# Refining an antibody against a cupin barrel protein

The starting design is an antibody Fv, a pair of heavy-chain and light-chain variable domains, set against the strands and loops of a Cupin 2 conserved barrel domain protein from the Terrabacteria group. All structures and binding effects described here come from computation, not from laboratory measurement.

Target sequence, possibly one domain of the protein: MAAQEILGHFELAGEIDRLTPGPGASGRRAETLVKTDRLRVVLVTMLSGAALDEHTAPGPITIHALRGRFLVTVGDAEHALPAGDLIAIDTRVPHAVRALDDGAFLLTIGWGPGVTEEPAAVQS

Starting design: VH: EVQLVESGGGLVQPGGSLRLSCAASGFTISGSAMHWVRQAPGKGLEWVAYIDTYTGEESYADSVKGRFTISADTSKNTAYLQMNSLRAEDTAVYYCARPSEDKPFLDYFAYWGQGTLVTVSS VL: DIQMTQSPSSLSASVGDRVTITCRASQSVLNFLAWYQQKPGKAPKLLIYSASSLQSGVPSRFSGSRSGTDFTLTISSLQPEDFATYYCQQYQKTPFTFGQGTKVEIK

The two are predicted to dock like this:
């Protein structure tokens, strides 16, 4: 297909099944589905009780629960994230994710020019 | 200034183990991908593994799957490569590398360490 | 796995010559292709990323181009410090793979 490049087309139910964590490991797996200079889409699967420990991301993110229920911690607050729900978290805001059930979520990470970049001459 | 410094190379017998370290300075490895690339003496470059310190995603070349484990300790700002069941063909200079900070998602290598030599010989 | 086939394996050229190195991917890598220079005993140095973008600090005599799955690194006027081995690398899909290298020797 010419012109508009498709970066990937994913049947997510099948991808979740393929990515299910094995026994005895950390209880989670992650796989990058899309990665460009401005966008990263990561599929994360977790067994109940598994977690992504507190981190910051270099840009804003979404966490979209596909299966199971998750607890998303942002600062001191916890947010329930059942399957079908999406939470968006701003650049470099600390967050953590814990699985309450066996499940999966889609993590989308944006990236733009650095925070110090000035607008073009139009605004000066 | 970004710097990457590898250590832990040396002489080891086949079947043995080594752990390489990549100490980073000038940036925090948290939230970034760290890579290992190796070069056998007189040969070309071979990508070995990466770890994404945010998602925990790990990826390995087929030649090392099941024998090597990449990890990171963000509190020490250091990535590691645990190499087990070493073979003669693992003899190489091992570099750690990372993408540019203004393109953190792309896997070309703007920064490289100086390399650490691993020799696997009886 | 995506194979990167680089040619030539080596070449000799004079200072001032135009040098062209090619790299062919076994399947599409879009523009996710980098070029590196490596001098003996040293780590590789990034020259080109995204097929044609010049890395900061790299002399403008280096350029990259893409035609489909064929990629070219050009040195427009070879200098004595350009004696080195050059590698292409695709970063579209793991395992990330390098070409086998092209050794450039100054006559």
């Amino acid at each position: 297909m010419a012109a508009q490049e498709i970066l990937g087309h994913f049947e997510l139910a099948g991808e979740i099944d393929r990515l299910t964590p094995g026994p005895g490991a950390s209880g989670r797996r992650a796989e990058t589905l899309v990665k460009t200079d401005r966008l990263r889409v990561v599929l994360v699967t977790m067994l109940s009780g598994a977690a992504l420990d507190e981190h910051t991301a270099p840009g804003p993110i979404t966490i979209h629960a596909l299966r199971g229920r998750f607890l998303v911690t942002v600062g001191d607050a916890e947010h329930a994230l059942p399957a079908g729900d999406l939470i968006a978290i701003d650049t470099r805001v600390p967050h953590a994710v814990r699985a309450l059930d066996d499940g999966a979520f889609l993590l989308t990470i944006g990236w733009g020019p650095g925070v110090t970049e000035e607008p073009a001459a139009v605004q000066s | 200034e970004v710097q990457l410094v590898e250590s832990g190379g040396g002489l080891v017998q086949p079947g043995g183990s080594l752990r390489l370290s990549c100490a980073a300075s000038g940036f925090t490895i948290s939230g970034s991908a760290m890579h290992w690339v190796r070069q056998a003496p007189g040969k070309g470059l071979e990508w070995v593994a990466y770890i994404d310190t945010y998602t925990g995603e790990e990826s390995y070349a087929d030649s090392v799957k099941g024998r090597f484990t990449i990890s990171a300790d963000t509190s020490k700002n250091t990535a590691y490569l645990q190499m087990n069941s070493l073979r003669a063909e693992d003899t190489a200079v091992y570099y750690c590398a990372r993408p540019s900070e203004d393109k953190p998602f792309l896997d070309y290598f703007a920064y490289w360490g100086q390399g650490t030599l691993v020799t696997v010989s009886s | 796995d995506i194979q990167m086939t680089q040619s030539p394996s080596s070449l000799s050229a004079s200072v001032g010559d135009r040098v062209t190195i090619t790299c062919r991917a076994s399947q599409s890598v879009l523009n996710f292709l980098a070029w590196y220079q490596q001098k003996p005993g040293k780590a590789p140095k990034l020259l080109i990323y995204s097929a044609s973008s010049l890395q900061s600090g790299v002399p403008s005599r280096f350029s990259g181009s893409r035609s489909g799955t064929d990629f070219t690194l050009t040195i427009s006027s070879l200098q004595p410090e350009d004696f080195a081995t050059y590698y292409c690398q695709q970063y579209q899909k793991t395992p990330f793979t390098f070409g086998q290298g092209t050794k450039v020797e100054i006559k």

Residues are numbered sequentially along each chain, not by an antibody convention.

Initially, the heavy chain makes the contacts. In CDR-H2, Tyr54 lies among target His55, Ala57, His95, Leu107 and Ile109, and hydrogen-bonds to His95. Its neighbour Thr55 touches target Val42, while Glu57 lies along target Ala30 to Thr32 and, like Asp52, pairs with target Arg40. In CDR-H3, Phe105 nestles among target residues including Arg40, Pro58 and Trp111, while Lys103 and Asp107 form salt bridges with target Asp37 and Lys35, respectively.

Each trial alters the working design, the best so far, and is compared with it.

## Heavy-chain Phe105→Tyr and light-chain Tyr91→Leu

When these substitutions are made together, predicted binding gets better. The antibody repositions, and heavy-chain Tyr105 trades the broad packing of phenylalanine for a backbone hydrogen bond to target Arg40 and contact with Pro58. Light-chain position 91, in CDR-L3, previously had no steady contact but now hydrogen-bonds through its backbone to target Lys35, whose own backbone bonds to light-chain Gln92.

Recruiting the light chain may outweigh some lost heavy-chain packing, although neither substitution can be credited alone. Both enter the working design.

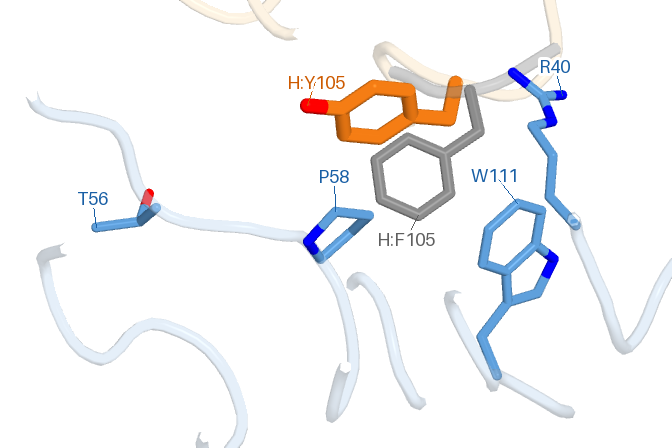
Heavy-chain Phe105→Tyr near target Arg40, Pro58 and Trp111, with the old binder laid onto the new pose; old side chains are gray, new ones orange and target residues blue. Each close-up shows one of several predicted models, with close polar atoms joined by dashes; the text follows the consensus of the predictions, so the two can differ.

## Heavy-chain Asp52→Tyr and Tyr105→Trp

With this pair in place, predicted binding is far weaker. Heavy-chain position 52 only grazes target Arg40 before and after. In an altered pose, heavy-chain Trp105 meets target Trp111 but lacks the tyrosine's contacts with Arg40 and Pro58. Either larger side chain may crowd the interface, and both are discarded.

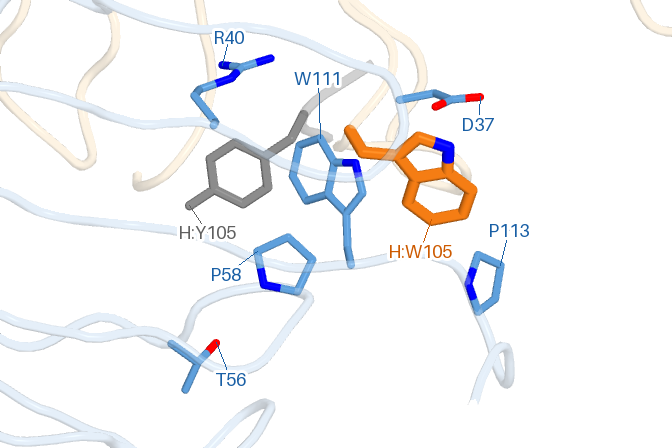
Heavy-chain Tyr105→Trp with target Arg40, Pro58 and Trp111.

## Heavy-chain Glu101→Arg

Under this charge reversal in CDR-H3, computed binding is about the same. The glutamate had no steady partner. As the antibody shifts, the arginine reaches target Ala120 and heavy-chain Pro104 meets target Glu117. These contacts near the target's C-terminus apparently add little, so the glutamate stays.

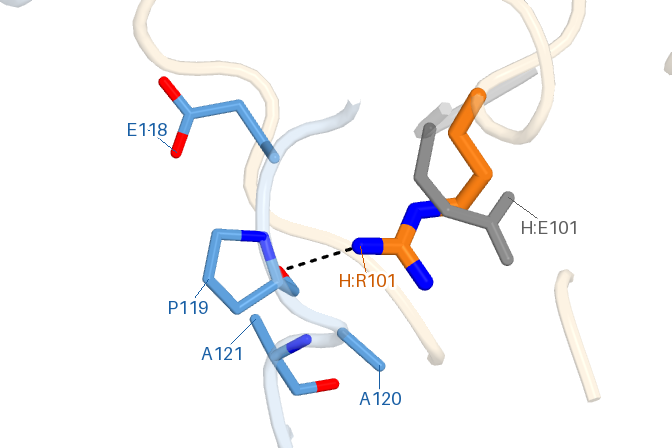
Heavy-chain Glu101→Arg beside target Glu118 to Ala121.

## Heavy-chain Gly56→Trp

The model says this CDR-H2 substitution strengthens the interface. Glycine scarcely reached target Arg28 and Ala30, whereas tryptophan rests against Arg28. A broad aromatic ring suits both the aliphatic stem and the flat, charged tip of arginine, which plausibly explains the gain. The tryptophan joins the working design.

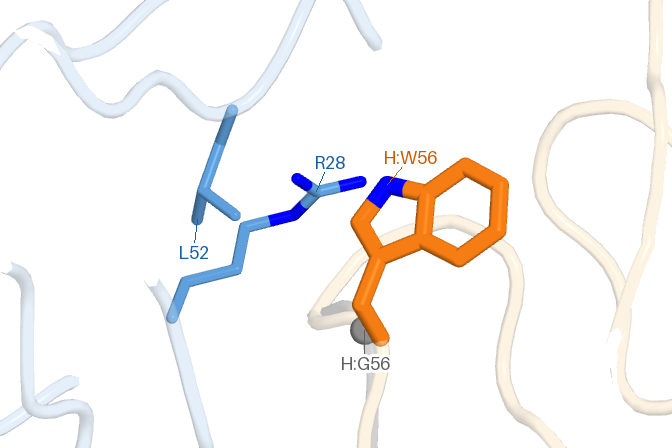
Heavy-chain Gly56→Trp with target Arg28 and Leu52.

## Light-chain Phe32→Asp

This CDR-L1 substitution is predicted to leave the antibody binding about as tightly. The phenylalanine lay against target Lys35 and Thr36; aspartate only brushes Lys35 and forms no salt bridge. New contacts, from heavy-chain Asp107 to target Lys35 and light-chain Leu30 to target Leu7, may compensate. The phenylalanine is retained.

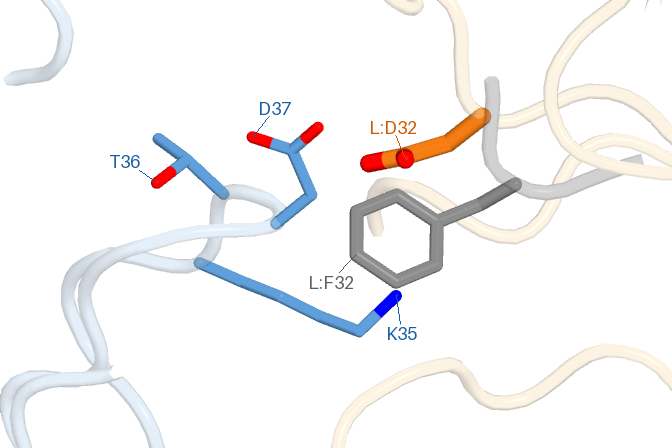
Light-chain Phe32→Asp with target Lys35, Thr36 and Asp37.

## Heavy-chain Tyr54→Leu

What this variant does to predicted binding is reduce it sharply. Leucine still touches target His55, but loses the contact with Leu107 and the hydrogen bond to His95, and the antibody moves. Shorter and without a hydroxyl, it seems unable to satisfy this partly greasy, partly polar site. The tyrosine stays.

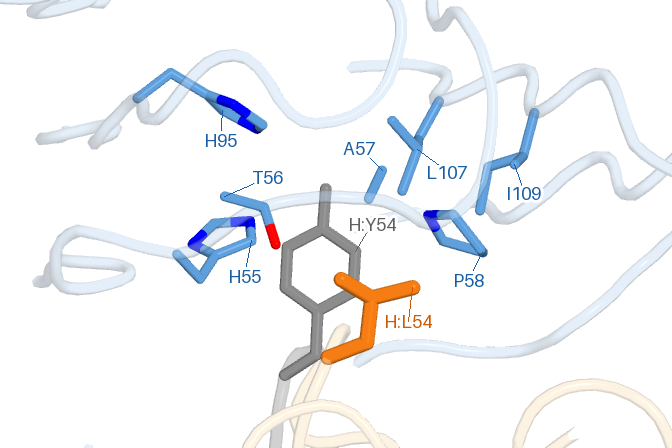
Heavy-chain Tyr54→Leu among target His55, His95, Leu107 and Ile109.

## Heavy-chain Tyr105→Lys

When lysine takes this position, predicted binding gets better. The tyrosine engaged target Arg40, Pro58 and Trp111, yet the lysine has no steady contact at all. Instead the antibody resettles: heavy-chain Lys103 and Leu106 both meet target Pro58, and Lys103 hydrogen-bonds to its backbone.

The benefit appears indirect, perhaps because removing the ring lets neighbouring loop residues approach. The lysine is carried forward.

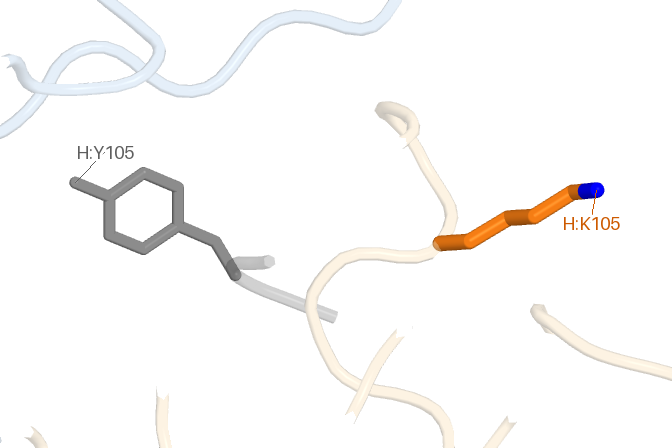
Heavy-chain Tyr105→Lys, with the old binder laid onto the new pose and no target residue close enough to draw.

## Heavy-chain Tyr54→Trp and Thr55→Asp

With both in place, predicted binding is far weaker. In a shifted pose, the tryptophan touches target Ala57, Pro58, Leu107 and Ile109 but abandons His55 and His95. The aspartate largely loses threonine's contact with target Val42, a nonpolar partner ill suited to a charge. Heavy-chain Lys103 also stops resting against target Pro58. Either substitution could be responsible, and neither is kept.

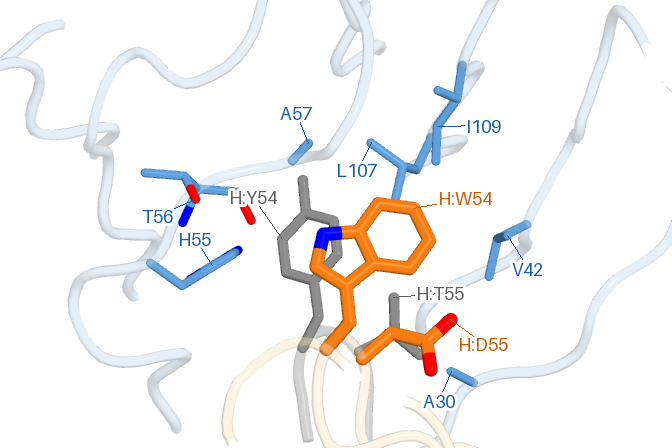
Heavy-chain Tyr54→Trp and Thr55→Asp with target Val42, His55, Leu107 and Ile109.

## Heavy-chain Pro104→Glu

Under this substitution, computed binding is essentially unaffected. Neither proline nor glutamate contacts the target steadily. Heavy-chain Lys103 loses its hold on target Pro58 without evident cost, suggesting that this contact is not indispensable. The proline remains.

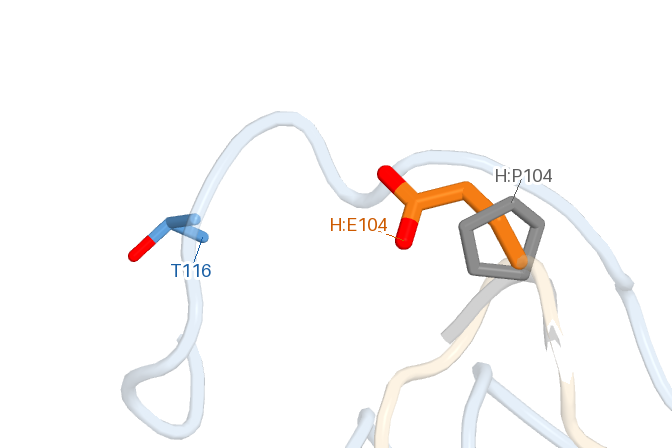
Heavy-chain Pro104→Glu near target Thr116.

## Heavy-chain Glu57→Ile and light-chain Leu91→Phe

The model says this pair greatly weakens the interface. No reliable bound arrangement emerges, so the new contacts cannot be described. Isoleucine cannot reproduce the glutamate's side-chain hydrogen bonding at target Thr32, and phenylalanine might disturb the light chain's backbone bond to target Lys35. These remain conjectures, and both substitutions are dropped.

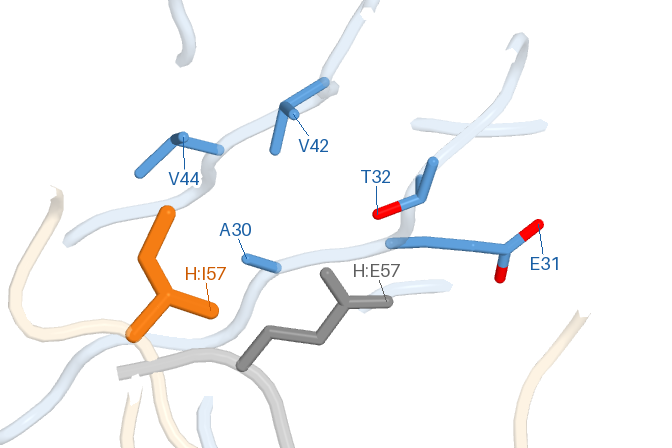
Heavy-chain Glu57→Ile with target Ala30, Glu31 and Thr32.

## Heavy-chain Tyr54→Leu, alongside Lys105

On the current working design, this substitution is predicted to leave the antibody binding less tightly. Leucine again keeps only target His55, giving up His95 and Leu107. The penalty is smaller than before, but its recurrence suggests that the tyrosine matters with either CDR-H3 sequence. It is retained.

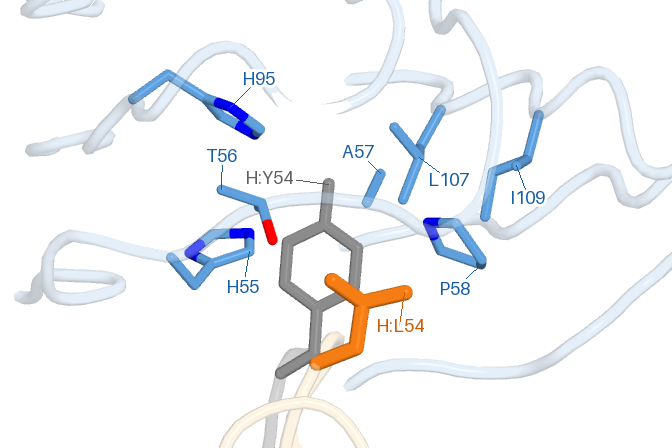
Heavy-chain Tyr54→Leu with target His55, His95 and Leu107.

## Heavy-chain Tyr54→Phe and Glu57→Asp

What this pair does to predicted binding is reduce it greatly. The antibody shifts, and phenylalanine leaves the tyrosine's site for target Pro58 and Trp111. Aspartate touches only target Ala30, losing the hydrogen bonds to Thr32. Both substitutions look conservative, but a missing hydroxyl or a shorter reach can break polar contacts. Their effects cannot be separated, and neither is adopted.

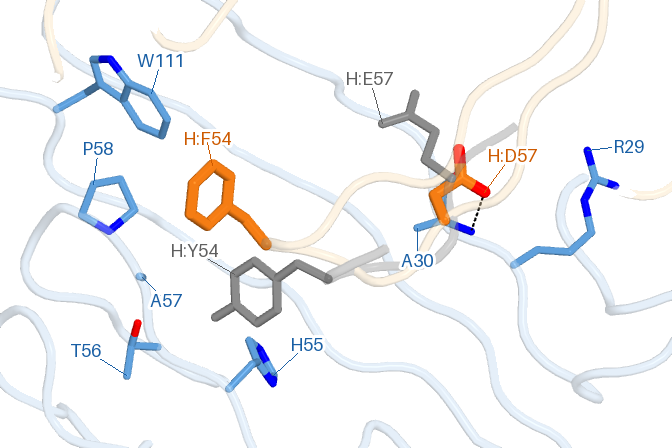
Heavy-chain Tyr54→Phe and Glu57→Asp with target Ala30, His55, Pro58 and Trp111.

## Heavy-chain Gly31→Tyr and Tyr54→Lys

When these are combined, predicted binding gets worse. Position 31, in CDR-H1, exchanges a backbone hydrogen bond to target His55 for contact with Thr56. The lysine lies by target Pro58 and Trp111, away from His55 and His95. The new pose brings heavy-chain Trp56 against target Leu52, apparently too little to offset the losses. Both substitutions are set aside.

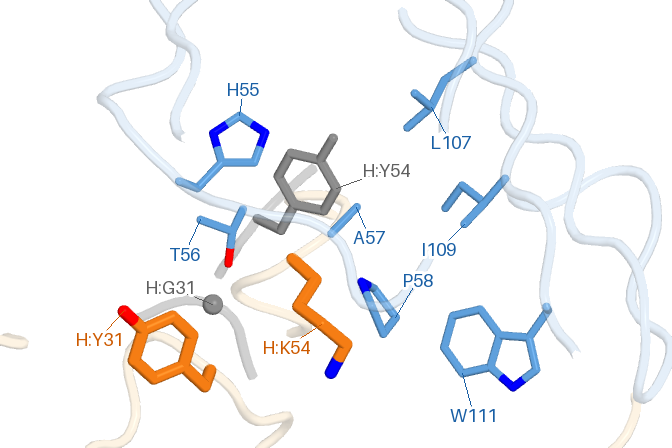
Heavy-chain Gly31→Tyr and Tyr54→Lys with target His55, Thr56, Pro58 and Trp111.

## Heavy-chain Ser30→Ala

With alanine in place, predicted binding is about the same. The serine's hydrogen bond to target His55 disappears and nothing replaces it. Such a bond may be worth little if water can supply an equivalent. The serine stays.

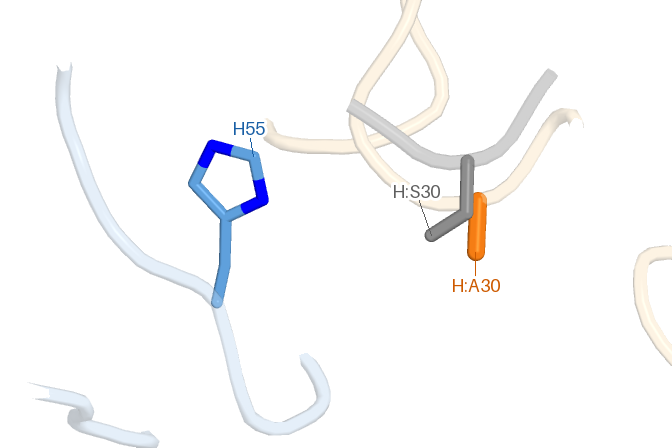
Heavy-chain Ser30→Ala beside target His55.

## Light-chain Gln92→Trp

Under this substitution, computed binding is worse. Tryptophan leans against target Lys35 but loses glutamine's hydrogen bond to that residue's backbone, and light-chain Leu30 parts from target Thr36. A well-placed polar group seems more useful here than bulk, and the glutamine is kept.

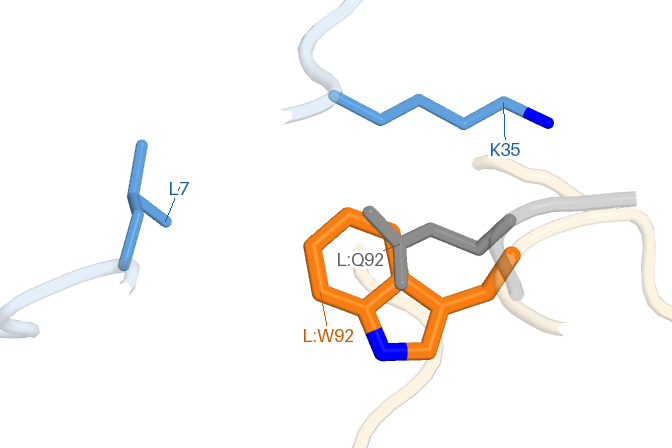
Light-chain Gln92→Trp with target Leu7 and Lys35.

## Heavy-chain Trp56→Gly and Lys103→Leu

The model says this pair weakens the interface. Glycine surrenders the packing against target Arg28. Leucine touches target Pro58 and Thr116 but lacks lysine's hydrogen bonds to the backbone of Pro58 and Gly112. Since tryptophan helped on its own earlier, its removal probably contributes; the lysine's share is unknown. Neither substitution is kept.

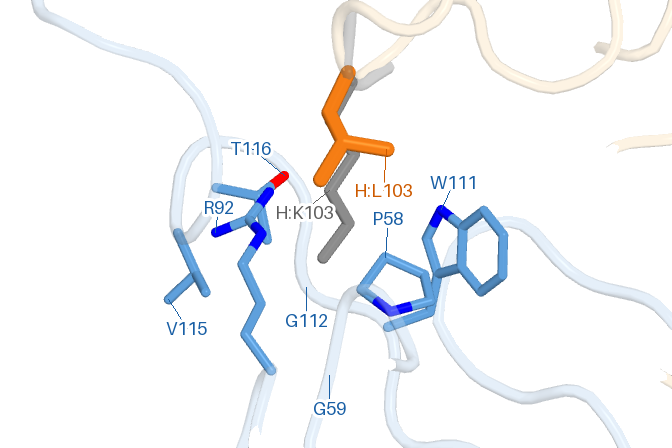
Heavy-chain Lys103→Leu with target Pro58, Gly112 and Thr116.

## Light-chain Leu30→Ala

This substitution is predicted to leave the antibody binding about as tightly. Alanine loses leucine's contact with target Thr36, which therefore seems to contribute little. The working design is unchanged.

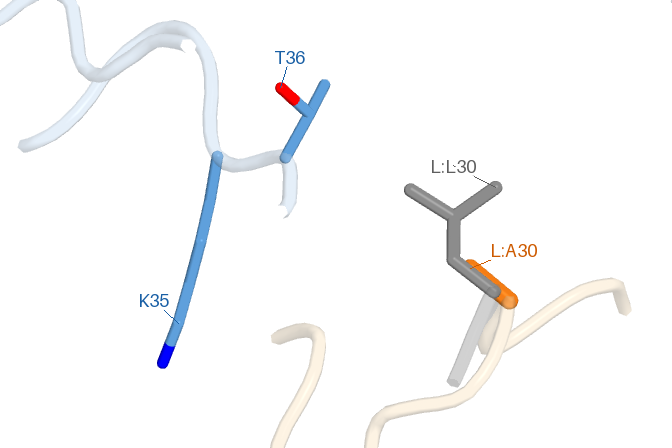
Light-chain Leu30→Ala with target Lys35 and Thr36.

## The final design

The best design carries heavy-chain Gly56→Trp and Phe105→Lys, the latter by way of tyrosine, together with light-chain Tyr91→Leu. It is predicted to bind far better than the starting design, and its interface is modelled with confidence.

Final design: VH: EVQLVESGGGLVQPGGSLRLSCAASGFTISGSAMHWVRQAPGKGLEWVAYIDTYTWEESYADSVKGRFTISADTSKNTAYLQMNSLRAEDTAVYYCARPSEDKPKLDYFAYWGQGTLVTVSS VL: DIQMTQSPSSLSASVGDRVTITCRASQSVLNFLAWYQQKPGKAPKLLIYSASSLQSGVPSRFSGSRSGTDFTLTISSLQPEDFATYYCQQLQKTPFTFGQGTKVEIK

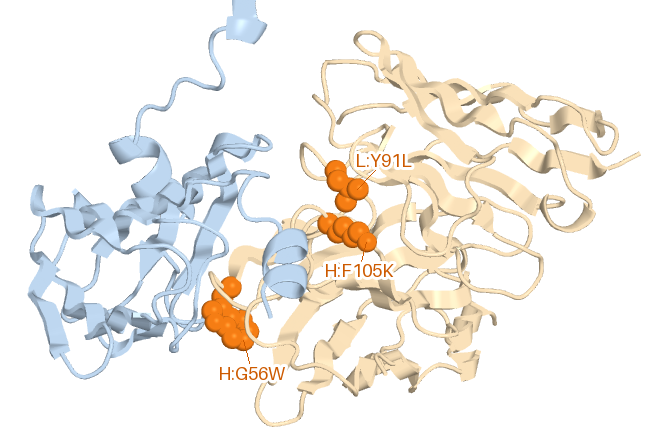
The final complex, with the target pale blue, the binder pale orange and side chains that differ from the start as orange spheres.

## What this target wants from a binder

The predictions favor an interface anchored by CDR-H2. Heavy-chain position 54 suits tyrosine, whose ring meets target His55 and Leu107 while it hydrogen-bonds to His95. Every variant replacing it fares worse, though only leucine is tested alone. Heavy-chain position 56 rewards a large aromatic against target Arg28. Heavy-chain Thr55, against target Val42, and Glu57, bonded to target Thr32, look worth preserving, although they are changed only in pairs with other residues.

In CDR-H3, the predictions favor lysine over tyrosine at heavy-chain position 105, with Lys103 and Leu106 meeting target Pro58 and Asp107 pairing with target Lys35 and Arg40. On the light chain, they favor hydrogen bonding to target Lys35, through the backbone of Leu91 and the polar Gln92.

Heavy-chain positions 30, 101 and 104 and light-chain positions 30 and 32 tolerate the substitutions tried, with no predicted gain. What to avoid is giving up the polar contacts at target His95, Thr32 and Lys35 for nonpolar surface or a shorter side chain.